# Recognition of the Antitoxin HicB by a Helical Minibinder

The target was the antitoxin HicB, possibly a single domain of it, with this sequence: MTKKITVTANRWAHGWELIIDEDKATQVRSLAKAQQQVRDYFDTLEPELDHSDLVVHLVYADVEEELRQAREAQAAARKAEEEAAQKVRAVVAQLRSEGVSLADTAALLEVSKSRIQQLQAA

The starting design was a minibinder of 64 residues: MEEEIEYRKFIYRLEVFLNKIKKLRENGKEEEAIDELKFFTDYVMERFPEFAEEYFEKIKEFLQ

Predicted structure:
């Protein structure tokens, strides 16, 4: 059973305080450890429940909107890259089906011959 | 009172932390337990400096 919780991260001199609610908080040196730390915290508080599926959504309010905008831009860029890769694969397939050699196809696309082979396998 | 609320937060967080240390030591992870103890000590000194003396007394008792 997947459970998502929002945890507010506050910086301090040696790491991060993780605020779960008004009464519940824990701490980590690095936010990379936050997921496991919050699971361990709840394993202690509620040992009768399984928290292995607990998913932590971290919020650092100082940068939340800017980070959201950056993540949206990253997602758009990833989608554009995937769409471009799909179009390149289609061009490779067309050229190869017309009998254009591996070497000539690579030259037209300005990539290595091994890259053309990878694009054909997709 | 506000101090009573802060004390309850300190005690609650300390109890959860001590359980983590206990589990680490029971699993033979003594070096990790020491690292966690050092980190939590820094946290107490930053967040709950007014309870530092009691913290160290409780840690001394826990480690006995």
């Amino acid at each position: 059973m997947t459970k998502k919780i929002t945890v507010t991260a506050n910086r301090w001199a040696h790491g991060w305080e993780l605020i779960i609610d008004e009464d519940k908080a824990t701490q980590v040196r690095s936010l990379a450890k936050a997921q496991q730390q919050v699971r361990d915290y709840f394993d202690t508080l509620e040992p009768e429940l399984d928290h292995s599926d607990l998913v932590v959504h971290l919020v650092y309010a100082d940068v939340e909107e800017e980070l959201r905008q950056a993540r949206e831009a990253q997602a758009a860029a990833r989608k554009a890259e995937e769409e471009a890769a799909q179009k390149v694969r289609a061009v490779v397939a067309q050229l190869r089906s017309e009998g254009v050699s591996l070497a000539d196809t690579a030259a037209l696309l300005e990539v290595s011959k091994s890259r053309i082979q990878q694009l054909q396998a997709a | 009172m506000e101090e009573e609320i802060e004390y309850r937060k300190f005690i609650y967080r300390l109890e959860v932390f001590l359980n983590k240390i206990k589990k680490l030591r029971e699993n033979g992870k003594e070096e990790e337990a020491i690292d966690e103890l050092k980190f939590f000590t820094d946290y107490v000194m930053e967040r709950f400096p007014e309870f530092a003396e009691e913290y160290f007394e409780k840690i001394k008792e826990f480690l006995q």

All structures were computer models, and all binding effects were predicted from them rather than measured.

Two binder helices formed the interface. On the first, V16 lay against Y41 and T44 of a target helix, while N19 and K20 hydrogen-bonded to target T44 and Q37, respectively. Binder R13 reached across to E17 and A25 on the target's strands. The second helix spread F39, F40, D42, Y43 and E46 over a surface of strands and loops that included target W12, H14 and Q27. At either end of this patch, binder D35 met target R29 and binder R47 met target E17.

Each mutant was built from, and compared with, the best design so far, called the template.

## 1. Y12W

Y12, on the binder's first helix, only grazed target D23. Its replacement by tryptophan was predicted to be inconsequential, and the template was kept.

The larger ring hydrogen-bonded to target Y41 and rested against L45. New contacts alone thus did not guarantee a better design.

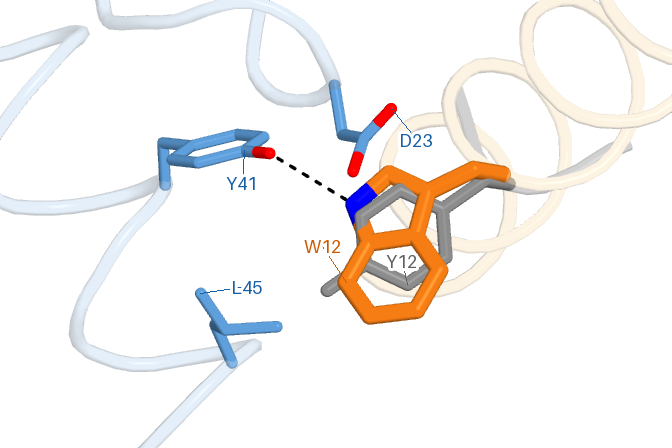
Y12W beside target D23, Y41 and L45, with the old side chain in gray, the new one in orange and target residues in blue. Dashes in these pictures mark polar contacts in a single prediction; the text counts only contacts that most of the models share.

## 2. K9H/R13F

On the first helix, K9 brushed target E22, while R13 formed a salt bridge with target E17 and lay against A25. In the K9H/R13F mutant, the modelled association was weaker than in the template.

No reliable pose emerged. The pair removed positive charge near acidic target residues and introduced two rings, but neither mutation could be singled out as the cause.

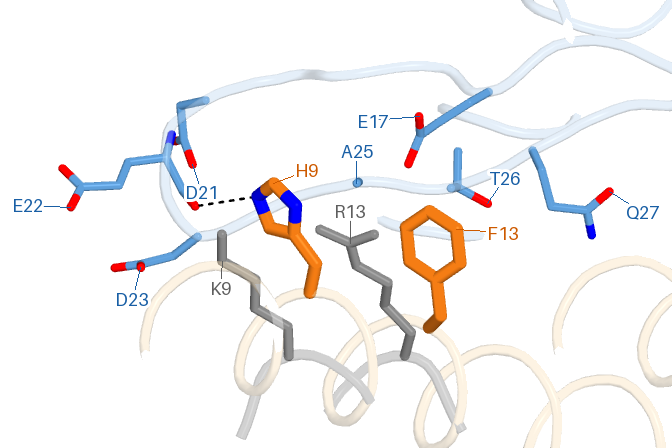
K9H/R13F with target residues including E17, E22 and A25.

## 3. F39V

F39, on the second helix, nestled among target W12, H14, Q27, V28 and R29. In predicted binding, the F39V mutant underperformed the template.

Its placement on the target was uncertain. Valine was probably too short to span the surface covered by the phenyl ring, and its branching near the backbone is also less suited to a helix.

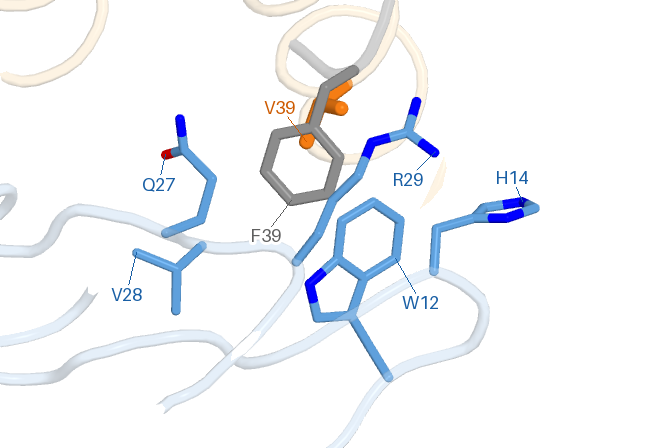
F39V among target W12, H14, Q27, V28 and R29.

## 4. D35S

D35, on the second helix, was joined to target R29 by a hydrogen bond involving the backbone. With D35S, computed binding stayed put, and the mutation was not retained.

Serine preserved that bond and added another to R29. A small polar group apparently served this loop about as well as a negative charge.

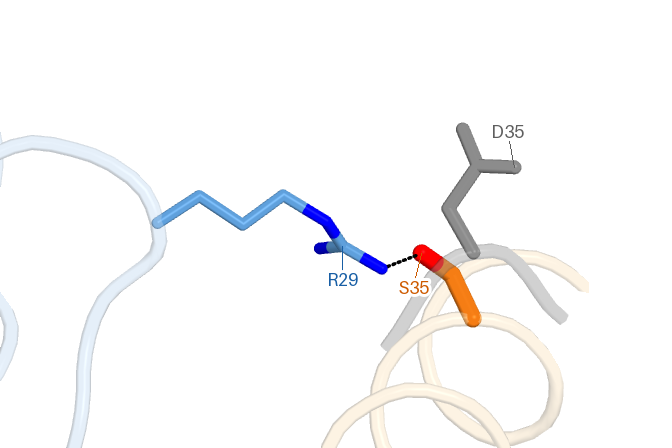
D35S next to target R29.

## 5. K9L/V16L

Two first-helix residues became leucine: K9, in marginal contact with target E22, and V16, seated against target Y41 and T44. In short, K9L/V16L was expected to bind worse.

The models gave no dependable arrangement. Leucine may have crowded the target helix where valine had fitted, although the accompanying change at binder position 9 left this unproven.

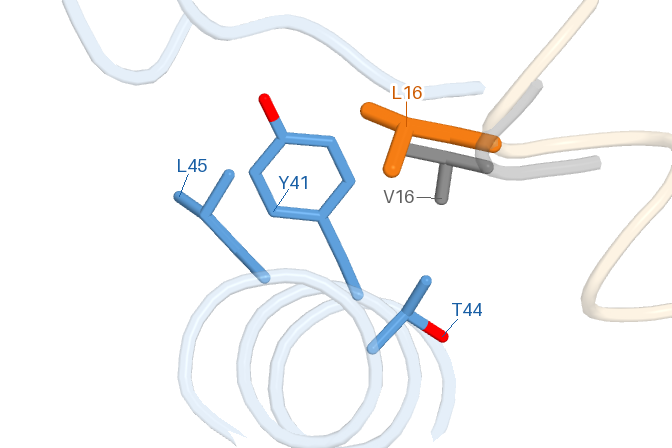
V16L facing target Y41, T44 and L45.

## 6. K20I/E46R

K20, on the first helix, hydrogen-bonded to target Q37, and E46, on the second, leaned on target W12. The computed verdict on K20I/E46R was that it was detrimental.

The new contacts could not be assigned with confidence. Isoleucine cannot supply lysine's side-chain hydrogen bond, and arginine put a long, positive side chain next to binder R47. Either change might have been responsible.

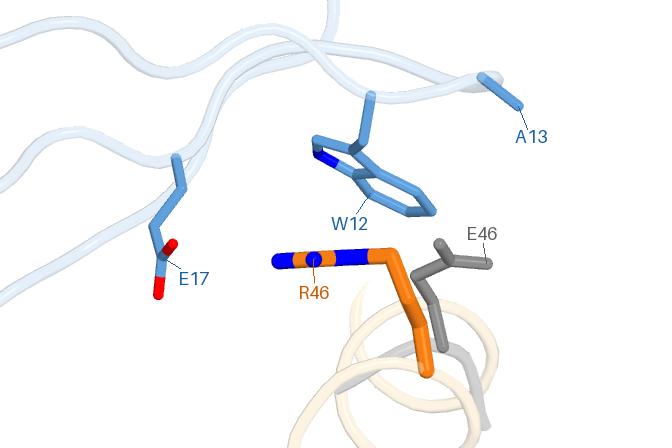
E46R near target W12, A13 and E17.

## 7. R13K

Binder R13, the partner of target E17 and A25, was exchanged for lysine. The R13K mutant was predicted to hold the target more weakly than the template did.

No trustworthy pose was available to explain the loss. Since both residues are cationic, positive charge alone evidently did not define what suited this position.

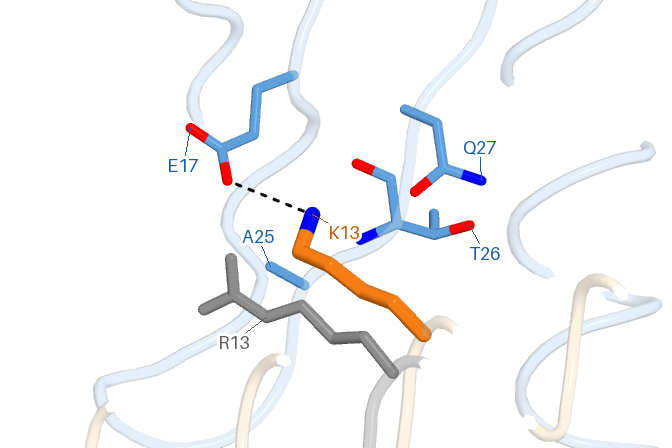
R13K with target E17, A25, T26 and Q27.

## 8. K23Q

K23, on the first helix, made only glancing contact with target T44. Modelled binding of the K23Q mutant paralleled that of the template, which remained in place.

Glutamine found no lasting partner. Elsewhere, binder R8 gained a salt bridge to target D23, while binder N19 lost its hydrogen bond to target T44. These shifts may have offset each other.

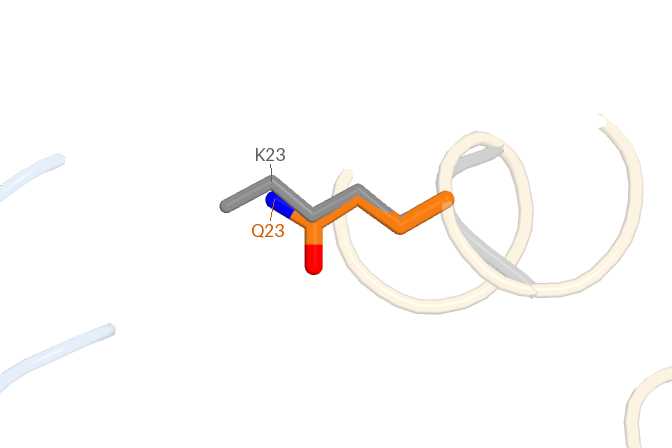
K23Q, with the old binder laid onto the new pose and no target residue near enough to draw.

## 9. F40W

F40, on the second helix, rested against Q27 on a target strand. With F40W, predicted binding went down.

The mutant could not be placed reliably. Tryptophan preserved aromatic character, so its extra bulk or polar ring nitrogen was the likelier difficulty, whether at the interface or within the binder.

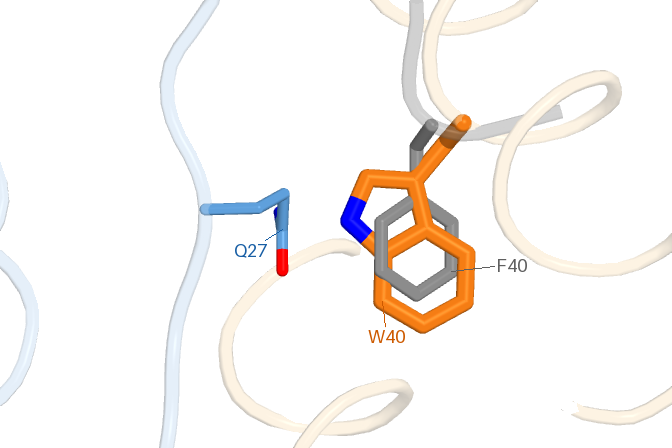
F40W beside target Q27.

## 10. F39Y

Mutation to tyrosine added a hydroxyl to binder F39, the ring surrounded by target W12, H14 and Q27 through R29. The forecast for F39Y, in brief, was poorer binding.

The bound geometry was unresolved. The site may have lacked room for the hydroxyl, or a hydrogen-bond partner to repay its removal from water. Together with F39V, this suggested a close match to phenylalanine.

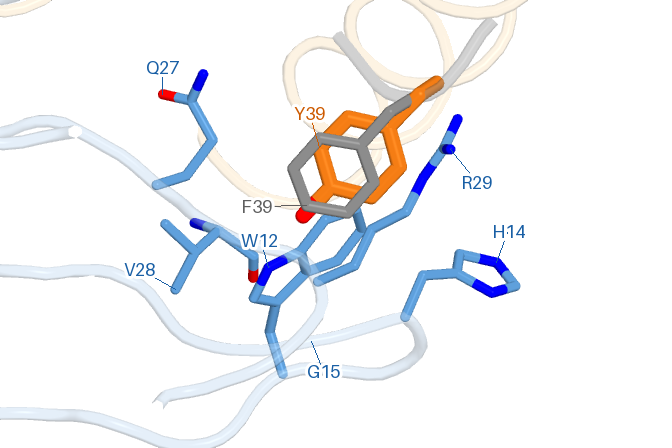
F39Y among target W12, H14, G15, Q27, V28 and R29.

## 11. R47N

R47, on the second helix, formed a salt bridge with target E17. When evaluated, R47N was predicted to be detrimental.

No convincing complex was obtained. Asparagine is neutral and much shorter than arginine, so loss of the ion pair was a plausible cause. The starting design still served as the template.

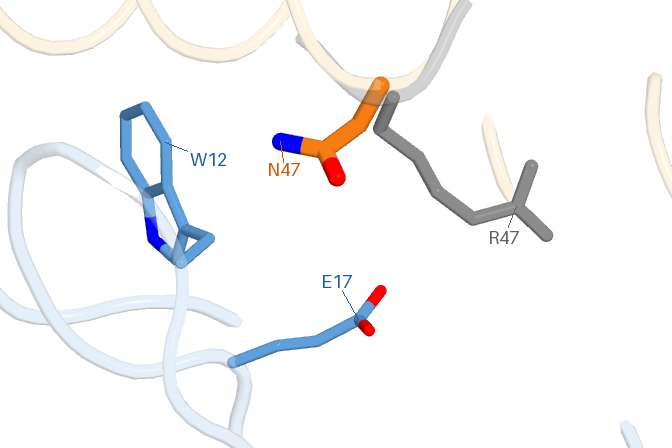
R47N near target W12 and E17.

## 12. E46A

Binder E46, which lay against the ring of target W12, was shortened to alanine. In the E46A mutant, the computed association was stronger than in the template, and the mutation was carried forward.

Alanine still touched W12, perhaps providing nonpolar contact without the cost of holding a carboxylate against the ring. The interface also shifted: binder Y12 gained contact with target K24, binder N19 let go of target T44, and binder D35 lost its backbone hydrogen bond with target R29. The benefit therefore may not have been purely local.

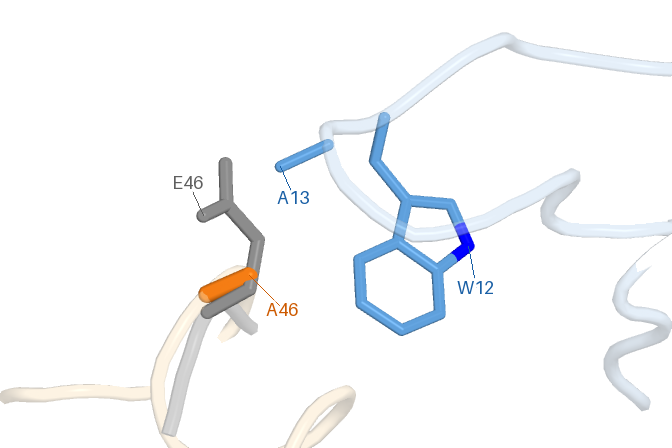
E46A beside target W12 and A13.

## 13. K20R

In the E46A template, first-helix K20, which hydrogen-bonded to target Q37, became arginine. The K20R mutant outperformed the template in predicted binding and replaced it.

Arginine lay against D40 on the target helix and formed a salt bridge with it. Its longer reach and broad guanidinium group probably engaged this carboxylate more readily than lysine could.

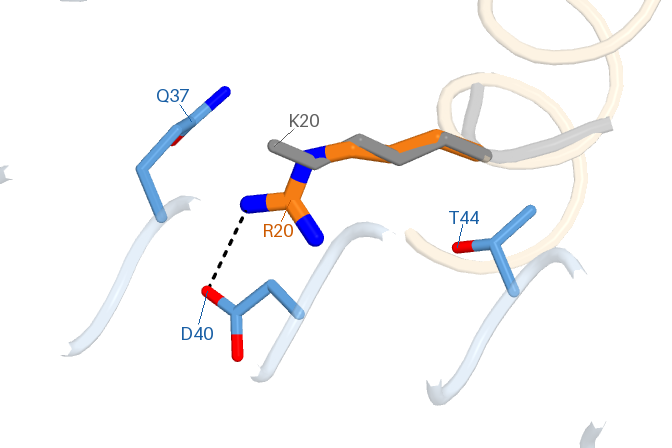
K20R facing target Q37, D40 and T44.

## 14. E15K

E15, on the first helix, had no persistent contact with the target. When E15K reversed its charge, modelled binding held level, and the template remained E46A/K20R.

Lysine likewise found no stable partner, suggesting that charge at this position mattered little to recognition.

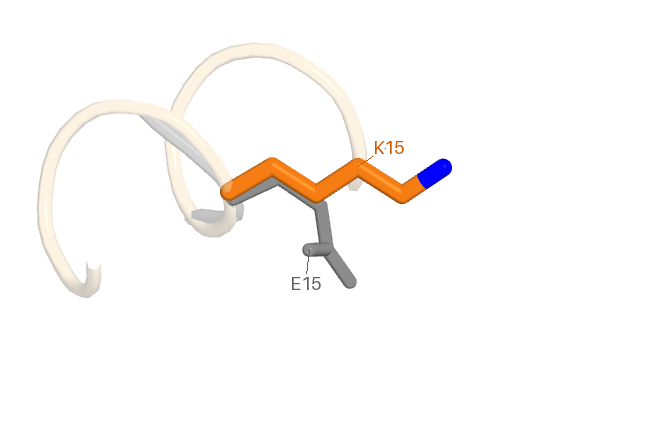
E15K, with no target residue close enough to be shown.

## 15. Y43R

Y43, on the second helix, touched target W12, E17 and Q27 and hydrogen-bonded to E17. Put briefly, Y43R was expected to bind far worse.

Arginine formed a salt bridge with target E17 and touched A25, but the contacts with target W12 and Q27 disappeared. Binder R47 also lost its own bridge to E17. The mutant seemed to have swapped one ion pair for another while giving up a well-seated aromatic ring.

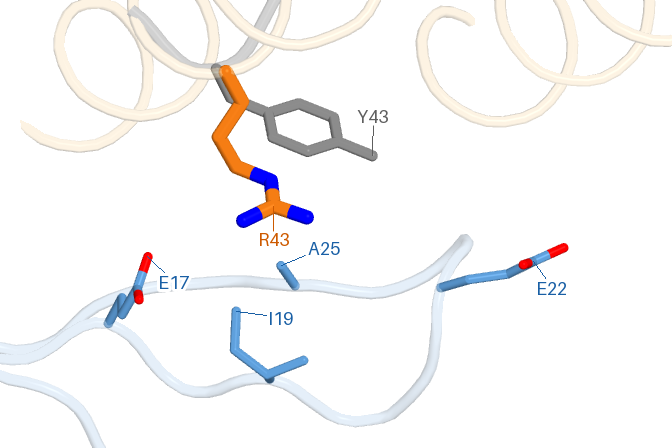
Y43R with target E17, I19, E22 and A25, the old binder laid onto the new pose.

## 16. R13E

This mutation reversed the charge of binder R13, which paired with target E17 and touched A25. The calculations judged R13E detrimental.

Glutamate instead touched and hydrogen-bonded to target T26. Binder I5 gained contact with target D23, and binder K9 with target D23 and A25. However, binder Y12 left D23, and binder R20 lost both its packing and its salt bridge with target D40. Repulsion from target E17 may have driven this unfavorable rearrangement.

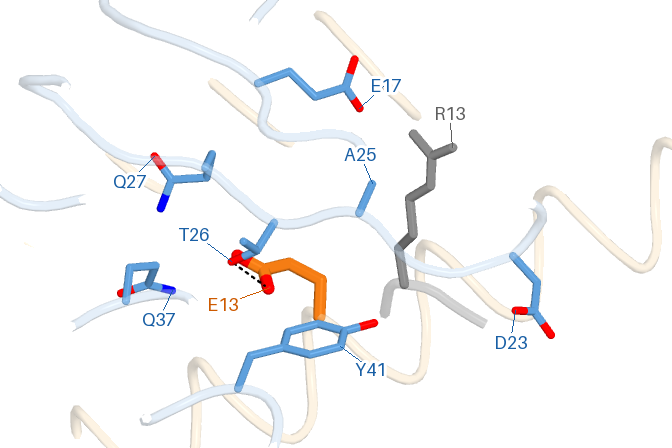
R13E with target residues including E17, D23, A25 and T26.

## 17. K9A/R13A

Two first-helix residues became alanine: K9, which skimmed target E22, and R13, which engaged target E17 and A25. The K9A/R13A mutant was predicted to bind more strongly than the template, and both mutations joined E46A/K20R.

Binder A9 settled against target D23, while binder A13 only brushed target A25 and Q27. Binder I5 gained contact with target E22 and D23, and binder R8 with D23. In exchange, binder Y12 and R20 lost packing against target D23 and D40, respectively, and binder D35 lost a salt bridge to target R29.

Small, helix-favoring side chains may have let the start of the helix fit better against the target loop, outweighing the lost ion pairs. Neither alanine was tested alone, so the gain belonged to the pair.

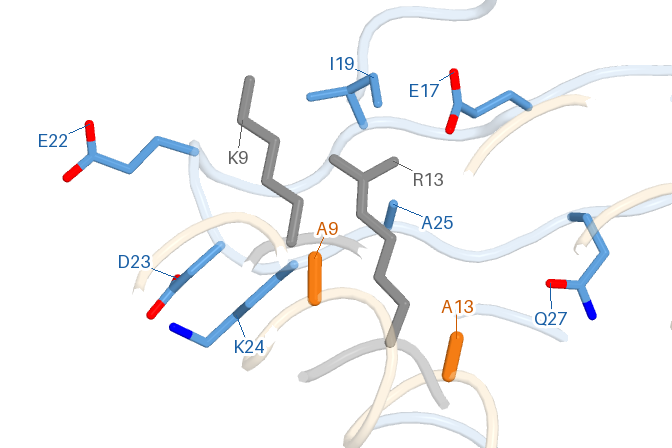
K9A/R13A with target residues including E17, E22, D23, A25 and Q27.

## 18. F39L

Binder F39, still in contact with target W12, H14, Q27, V28 and R29, became leucine. In computed binding, the F39L mutant fell short of the template and was set aside.

Leucine kept most of these neighbors but missed target V28. Binder D35 also lost its backbone hydrogen bond with target R29, and binder F40 parted from target Q27. Hydrophobicity alone appeared insufficient: the flat phenyl ring probably both filled the site and helped position nearby binder residues.

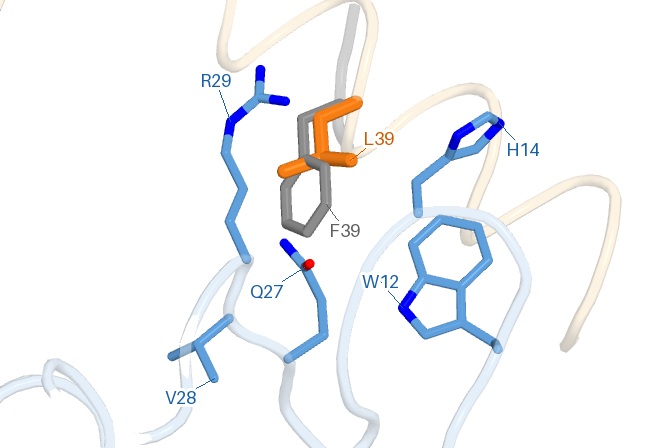
F39L among target W12, H14, Q27, V28 and R29.

## The final design and what HicB favors

The best design carried K9A/R13A/K20R/E46A and was predicted to bind far better than the start, with a confidently modelled interface. Its sequence was: MEEEIEYRAFIYALEVFLNRIKKLRENGKEEEAIDELKFFTDYVMARFPEFAEEYFEKIKEFLQ

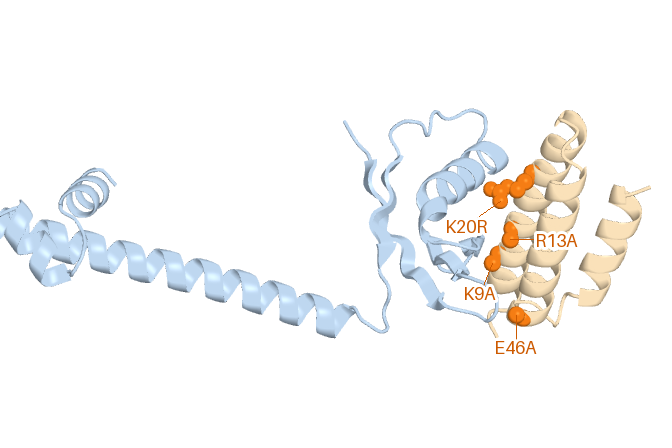
The final complex, with the target in pale blue, the binder in pale orange and the side chains of K9A/R13A/K20R/E46A as orange spheres.

On the binder's second helix, the predictions favored a closely fitted aromatic face over the region around target W12 and Q27. Phenylalanine at position 39 surpassed valine, leucine and tyrosine, and at position 40 it surpassed tryptophan. Binder Y43 combined ring packing with a hydrogen bond to target E17, while binder R47 supplied the complementary charge. At position 46, a small alanine was preferred to glutamate beside target W12.

On the first helix, the predictions favored arginine at position 20, which in the final model formed a salt bridge with target D40 and a hydrogen bond with Q37. Binder Y12 and V16 covered the patch formed by target Y41, T44 and L45. Alanines at positions 9 and 13 were favored together, with binder I5, R8 and A9 meeting the target loop at E22 and D23. Polar contacts completed the interface: binder N19 again bonded to target T44, and binder D35 and E36 engaged target R29.

The substitutions tried at binder positions 12, 15, 23 and 35 made little predicted difference. The changes to avoid were reshaping F39 or F40, replacing R47 with a short neutral residue, placing lysine or glutamate at position 13 and, above all, trading the ring of Y43 for arginine.